Client: The target is an RsmG family class I SAM-dependent methyltransferase from Neosynechococcus sphagnicola: MARLQHLQTTLQLKNLRPLVGRSEQVGQLPPHRGAYDLALVRAVGTASVCVEYALPLLRERGVAILYRGQWTGEDTTALAPVVEQLGGRITAIEAIVTPISQSIRHYVSLEKQRSTPADFPRAVGIPAKYPL

The starting nanobody, numbered sequentially, is: QVQLQESGGGLVQAGGSLRLSCKASGISVSGYVMTWYRQAPGKERELVALITFNGLTATVDSVKGRFTISRDNVQNTVYLEMNNLKPEDTAVYYCNALDLFEDADYWGQGTQVTVSS

The predicted pose of the binder on its target:
Amino acid sequence: MARLQHLQTTLQLKNLRPLVGRSEQVGQLPPHRGAYDLALVRAVGTASVCVEYALPLLRERGVAILYRGQWTGEDTTALAPVVEQLGGRITAIEAIVTPISQSIRHYVSLEKQRSTPADFPRAVGIPAKYPL
Amino acid sequence: QVQLQESGGGLVQAGGSLRLSCKASGISVSGYVMTWYRQAPGKERELVALITFNGLTATVDSVKGRFTISRDNVQNTVYLEMNNLKPEDTAVYYCNALDLFEDADYWGQGTQVTVSS
Repeated sequence: MARLQHLQTTLQLKNLRPLVGRSEQVGQLPPHRGAYDLALVRAVGTASVCVEYALPLLRERGVAILYRGQWTGEDTTALAPVVEQLGGRITAIEAIVTPISQSIRHYVSLEKQRSTPADFPRAVGIPAKYPL
Repeated sequence: QVQLQESGGGLVQAGGSLRLSCKASGISVSGYVMTWYRQAPGKERELVALITFNGLTATVDSVKGRFTISRDNVQNTVYLEMNNLKPEDTAVYYCNALDLFEDADYWGQGTQVTVSS
């Protein structure tokens, strides 16, 4: 299954249509910024990078779900200020055992509560190099 | 082994109702984003409705107010209640479970819904 199909399924809730592009570029475009009810984000680096990709796309009260591996209370404590800076709040951490690998994984759920500051997402490549 | 089995499709007159079921095995529906898609002849498969593991639901605008997604965690089944059906709802309806942890989608074989005018 191509990587583009996964991107298409993770970002399309308000209109429920596929969206292809890098998260940094899409989050600054007027048709996409603040436009989505739900973002599903596969791990593509640190959790703070995933938050920076997802929150600018969400409308107020929109939800992002990060698909993460191991997760501890320390990870939540570290992520919370980044989520707050970007206009959101962590609402849930839920563990699941995957059916094939039998690995313990975590969903990290966020809710958008206010607008993300206009400087975010930062330019292409900057979030990965300099995570918040 | 993950398996999804749709049922409940059929022929119905416009304005009628159907309830589709998606019975899962090998996963708990309560642990996944579960989605209904549909595909009309000659068209691309399109998302219709979804329910997240924590119970958030969403539907596309074209079916909002007419279709409702739900689940029964004891029966391990996802439902699509379809009311006020229209001929343009004619399609094969597919159940999907999304597993981005393992880069996998699980699909059923589909159930035909045909709405006559």

Consultant: All structures and outcomes here are model predictions, so experiments might show something different.

Client: What does L56T+D103H do?

Consultant: It scores below the starting design, which remains the incumbent. In CDR2, Thr56 loses the leucine's contact with target Val63. In CDR3, His103 still hydrogen-bonds to target Arg42 but gives up the aspartate's salt bridge. Either loss could contribute.

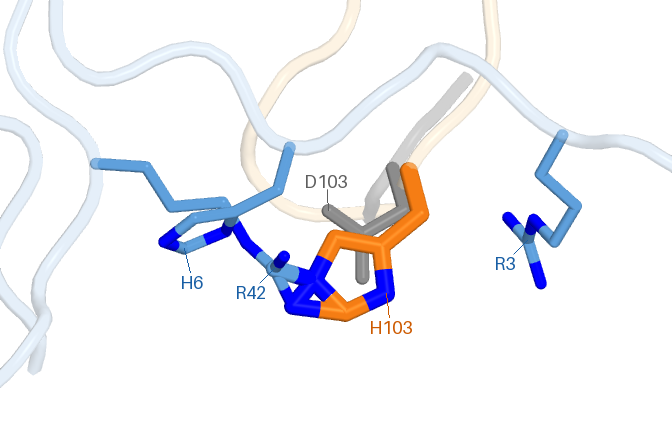
D103H near target Arg3, His6 and Arg42, with the old side chain gray, the new one orange and target residues blue. Throughout, dashed lines are the polar contacts of just the one model drawn; the text goes by what most predictions agree on, which may be fewer bonds.

Client: And L100W, in CDR3?

Consultant: Predicted binding is unchanged. Tryptophan keeps the leucine's contacts with target Leu40 and Tyr67 and trades His6 for Val41 and Arg42. There seems to be room for the ring, but no reward.

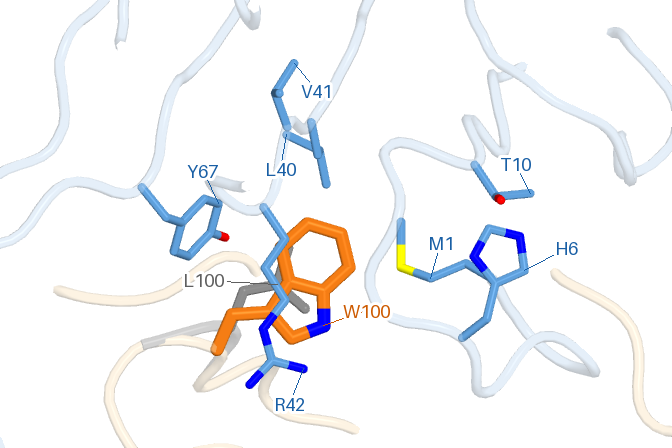
L100W with target His6, Leu40, Val41, Arg42 and Tyr67.

Client: What about E102D+A104F in the same loop?

Consultant: This mutant scores above the incumbent and replaces it. Glu102 hydrogen-bonded to target Thr98 and Ser101; the shorter aspartate forms a salt bridge with Arg105. Phe104 reaches target Ile100, where alanine made no lasting contact, and binder Tyr106 joins it. Either the charge pair or the hydrophobic cover could explain the gain.

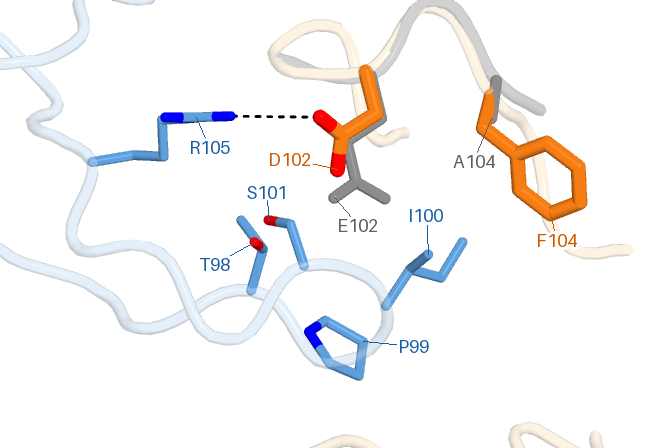
E102D+A104F with target Thr98, Ile100, Ser101 and Arg105.

Client: How does Y32T+Y106I fare?

Consultant: Predicted affinity decreases sharply. Thr32 in CDR1 no longer touches target Ile96, and Ile106 in CDR3 lets go of target Ile100. The nanobody shifts, and its Asp102 loses the salt bridge. Both rings disappear together, so their effects cannot be separated.

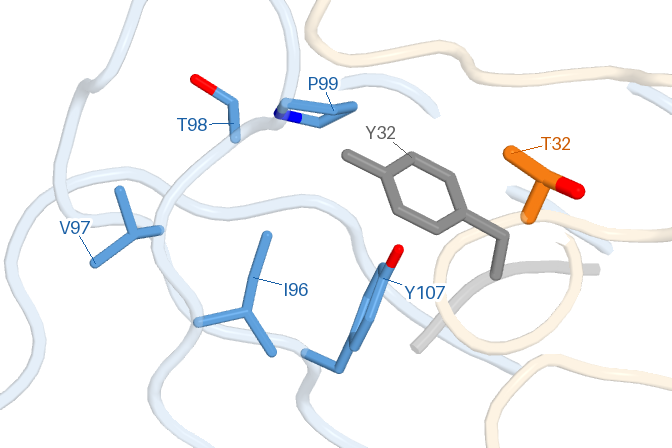
Y32T with target Ile96, Pro99 and Tyr107.

Client: And Y32S+F53W?

Consultant: It is predicted to bind much worse. Ser32 loses target Ile96 and only grazes Tyr107. In CDR2, Trp53 keeps the phenylalanine's contacts with target Ile65 and Tyr107 and now hydrogen-bonds to Glu94. Again the binder moves and its Asp102 salt bridge breaks, making a small residue at 32 the common suspect.

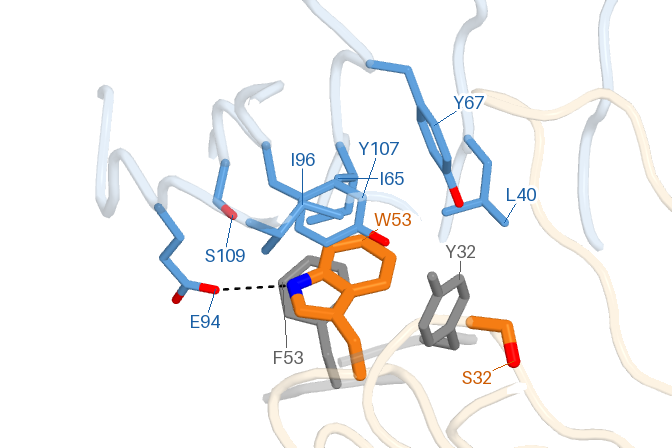
Y32S+F53W with target Ile65, Glu94, Ile96 and Tyr107.

Client: What happens with Y32F+T52V?

Consultant: Predicted binding is improved, and both substitutions are carried forward. In CDR2, Val52 lies against target Leu40, whereas threonine touched Ile65; a methyl replacing a hydroxyl plausibly suits this hydrophobic strand surface. The nanobody repositions, leaving Phe32 without a steady target contact, so any value in that ring may lie in supporting CDR1.

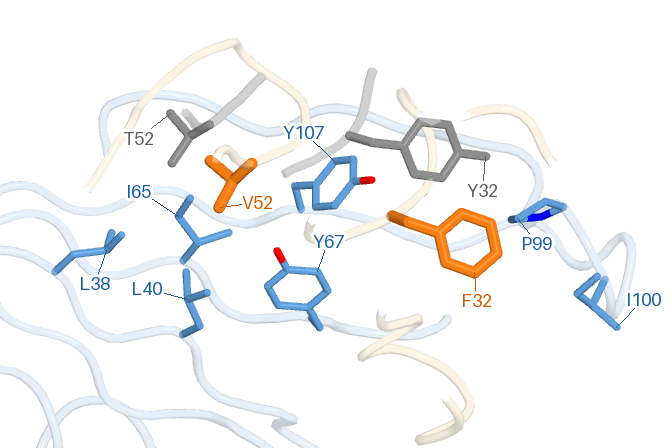
Y32F+T52V with target Leu40, Ile65, Pro99 and Ile100.

Client: What about G31Y, in CDR1?

Consultant: Predicted affinity increases, making this the incumbent. Glycine only brushed target Tyr107. With some movement of the binder, tyrosine spreads over target Ile96, Thr98 and Pro99, probably burying surface that glycine cannot cover.

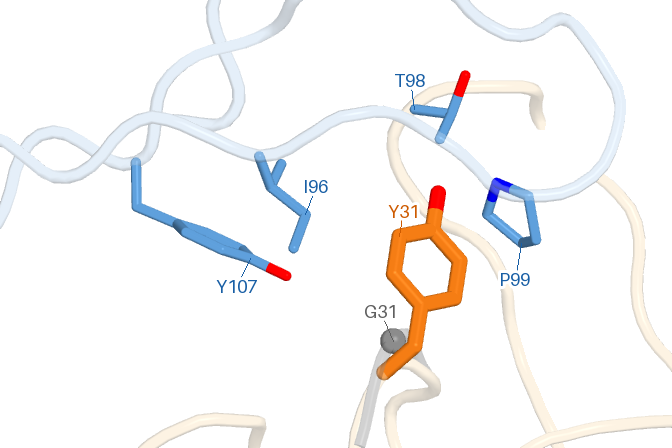
G31Y with target Ile96, Thr98, Pro99 and Tyr107.

Client: And V52P+D99Y?

Consultant: The pair is predicted to be deleterious. Pro52 adds target Leu38 and Ile65 to Leu40. In CDR3, Asp99 hardly touched target Pro99, while tyrosine hydrogen-bonds to Thr98 and Ser101 and contacts Ile100. But the binder shifts, losing links from its Lys64 to target Asp37, Phe101 to Thr98, and Asp102 to Ser101. The new contacts apparently do not repay that disturbance.

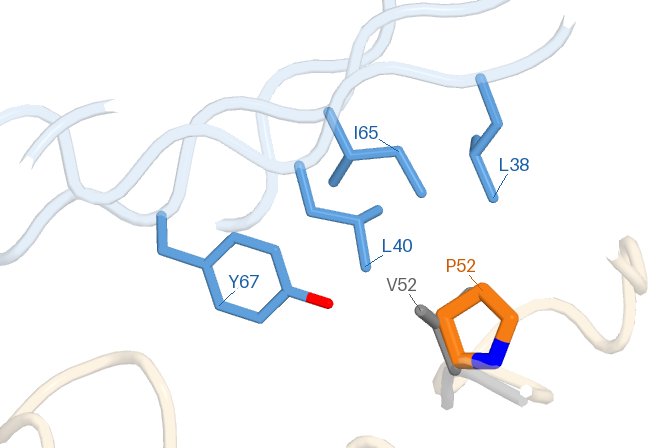
V52P with target Leu38, Leu40, Ile65 and Tyr67.

Client: How about S30G+F32Y, in CDR1?

Consultant: It scores level with the incumbent, which stays. Neither serine nor glycine at 30 holds the target, and Tyr32 merely skims target Pro99 and Ile100 as the binder shifts. Either ring seems acceptable at 32, which hints that Val52 supplied the earlier gain.

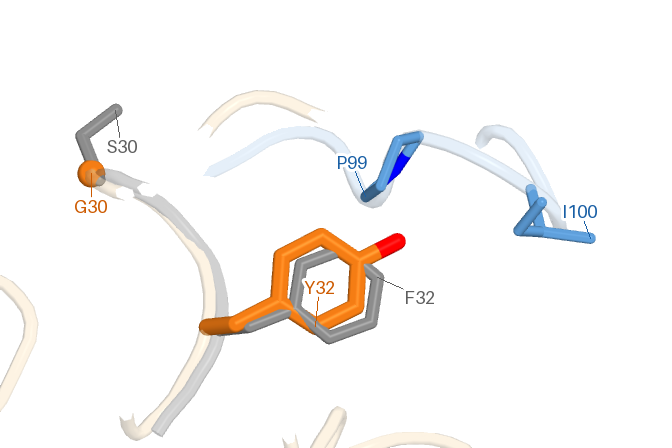
S30G+F32Y with target Pro99 and Ile100.

Client: What does L56D+L100M do?

Consultant: It is predicted to be neutral. Asp56 keeps little of the leucine's contact with target Val63. Met100 retains target Leu40, Arg42 and Tyr67, but loses Val20 and a backbone hydrogen bond to Arg42. Position 100 appears to accept various sizeable hydrophobic side chains.

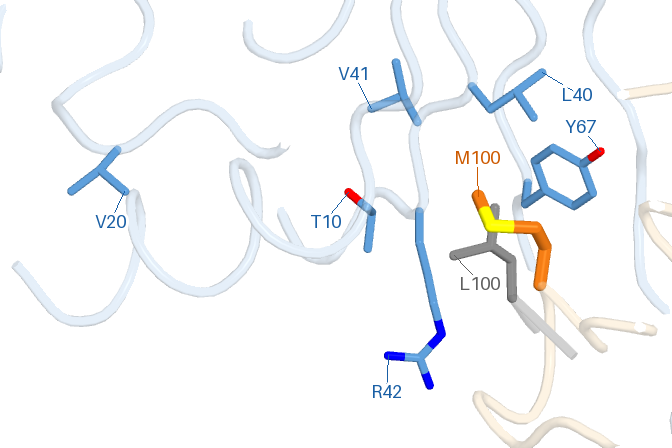
L100M with target Val20, Leu40, Arg42 and Tyr67.

Client: And L56Q+T59S, in CDR2?

Consultant: Predicted affinity holds steady. Gln56 rests on target Val63 as leucine did, and Ser59, like threonine, scarcely reaches target Leu16. Such tolerance at 56 suggests that D103H was the costlier half of the first mutant, though nothing isolates it.

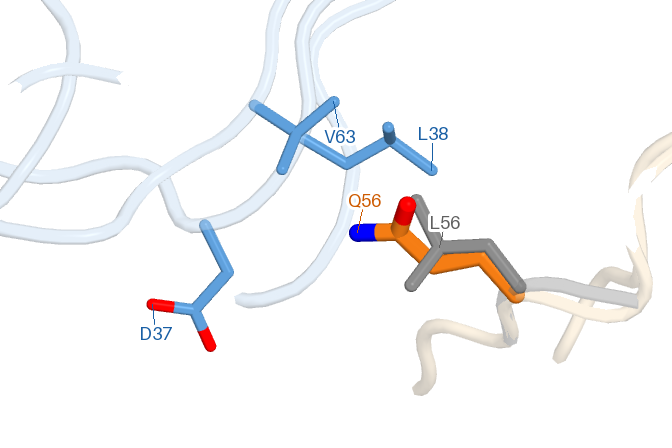
L56Q with target Asp37, Leu38 and Val63.

Client: What about F53L?

Consultant: This mutant is predicted to bind worse. Phenylalanine spans target Ile65, Glu94 and Tyr107. Leucine keeps Tyr107 and picks up Tyr67, but loses the other two as the nanobody moves. A broad, flat ring probably fits these strands better than a branched chain.

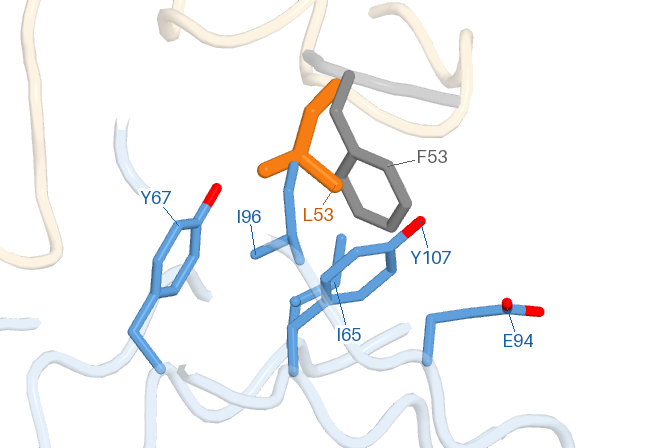
F53L with target Ile65, Tyr67, Glu94 and Tyr107.

Client: How does Y31V+F101V do?

Consultant: It scores far below the incumbent. Val31 keeps target Ile96 and gains a backbone hydrogen bond to Tyr107, but loses Thr98 and Pro99. In CDR3, Phe101 nestled among target Tyr67, Ile96, Thr98, Arg105, His106 and Tyr107; valine reaches only Tyr67 and Arg105. The binder shifts, and both valines probably leave their sites underfilled.

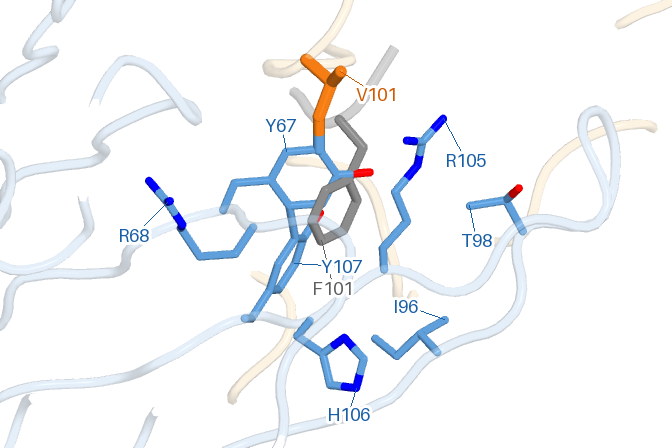
F101V with target Tyr67, Ile96, Thr98, Arg105, His106 and Tyr107.

Client: And T59S+D102E?

Consultant: Predicted binding is unchanged. Binder residue 59 stays peripheral, drifting from target Leu16 toward Lys14 and Asn15. Glu102 preserves the aspartate's hydrogen bond to target Ser101 and salt bridge with Arg105. Either acid seems to serve, which points tentatively to Phe104 for the gain from E102D+A104F.

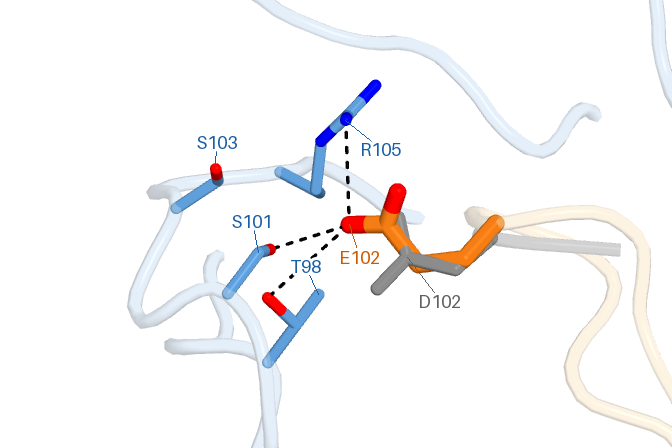
D102E with target Thr98, Ser101 and Arg105.

Client: What happens with L50R+F101W?

Consultant: Predicted binding is reduced. In CDR2, Arg50, like leucine, makes only glancing contact, but brings a charge near target Leu40. Trp101 keeps most of the phenylalanine's neighbors, exchanging target Thr98 for Arg68. The binder moves, regaining its Asp103 salt bridge with target Arg42, but its Asp102 and Phe104 lose target Ser101 and Ile100 respectively. The charge or the bulkier ring could be responsible.

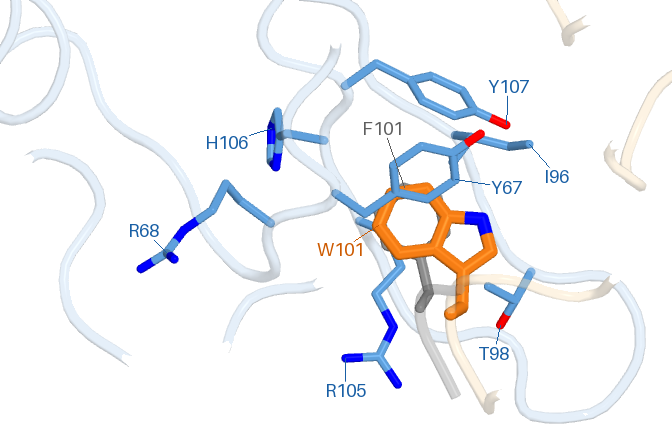
F101W with target Tyr67, Arg68, Ile96, Thr98 and Arg105.

Client: What about T57Y, in CDR2?

Consultant: The substitution is predicted to be neutral. Threonine has no lasting target contact and tyrosine only brushes target Leu38, so the ring presumably buries little.

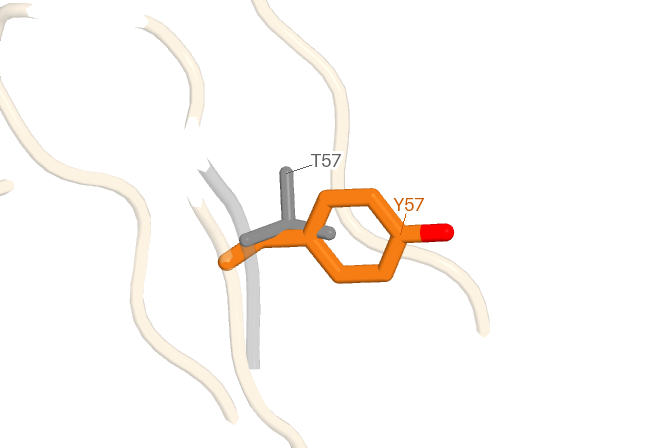
T57Y, with no target residue close enough to be drawn.

Client: And Y31D+A58P?

Consultant: Predicted affinity decreases greatly. Asp31 keeps target Pro99 but loses Ile96 and Thr98, placing a charge by a largely nonpolar patch. In CDR2, Pro58 retains the alanine's contact with target Leu38 but loses Leu16, and the nanobody shifts. Losing the ring at 31 is a plausible cause, though proline may contribute.

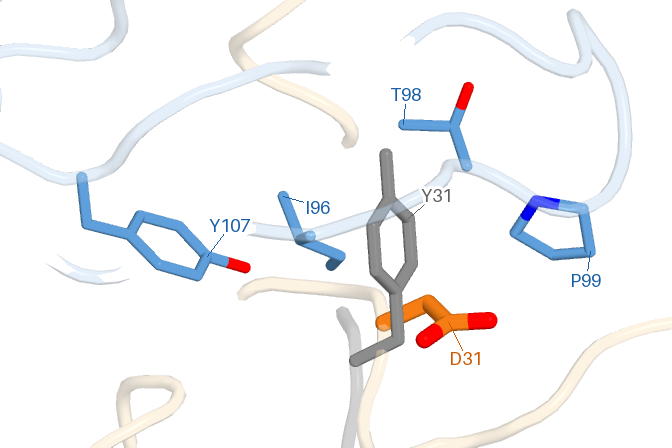
Y31D with target Ile96, Thr98, Pro99 and Tyr107.

Client: Which design comes out best overall?

Consultant: The one carrying G31Y+Y32F+T52V+E102D+A104F, which scores far above the start and has a confidently predicted interface: QVQLQESGGGLVQAGGSLRLSCKASGISVSYFVMTWYRQAPGKERELVALIVFNGLTATVDSVKGRFTISRDNVQNTVYLEMNNLKPEDTAVYYCNALDLFDDFDYWGQGTQVTVSS

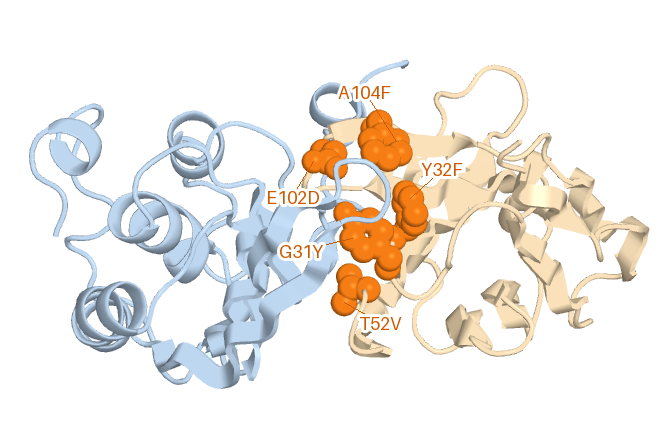
The final complex, with the target pale blue, the binder pale orange and side chains that differ from the start as orange spheres.

Client: So what does this target want from a binder?

Consultant: The predictions favor aromatic rings over its strands and the adjoining loop: binder Tyr31 on target Ile96, Thr98 and Pro99, Phe53 across Ile65, Glu94 and Tyr107, and Phe101 between Tyr67 and Arg105. Single substitutions support the first two; the case for Phe101 rests on paired changes, as does that for Phe104 on target Ile100 and a ring at binder position 32.

They also favor binder Val52 and a sizeable hydrophobic residue at 100 against target Leu40, an acid at 102 facing Arg105, and probably Asp103 beside Arg42. Binder positions 30, 56, 57 and 59 look permissive.

Avoid shrinking the rings at 31, 32, 53 and 101. Be wary of tryptophan at 53 or 101, proline at 52 or 58, Arg50, Tyr99 and Ile106, each seen only in a pair that scores lower. Extra contacts appear to help only when the existing interface largely survives them.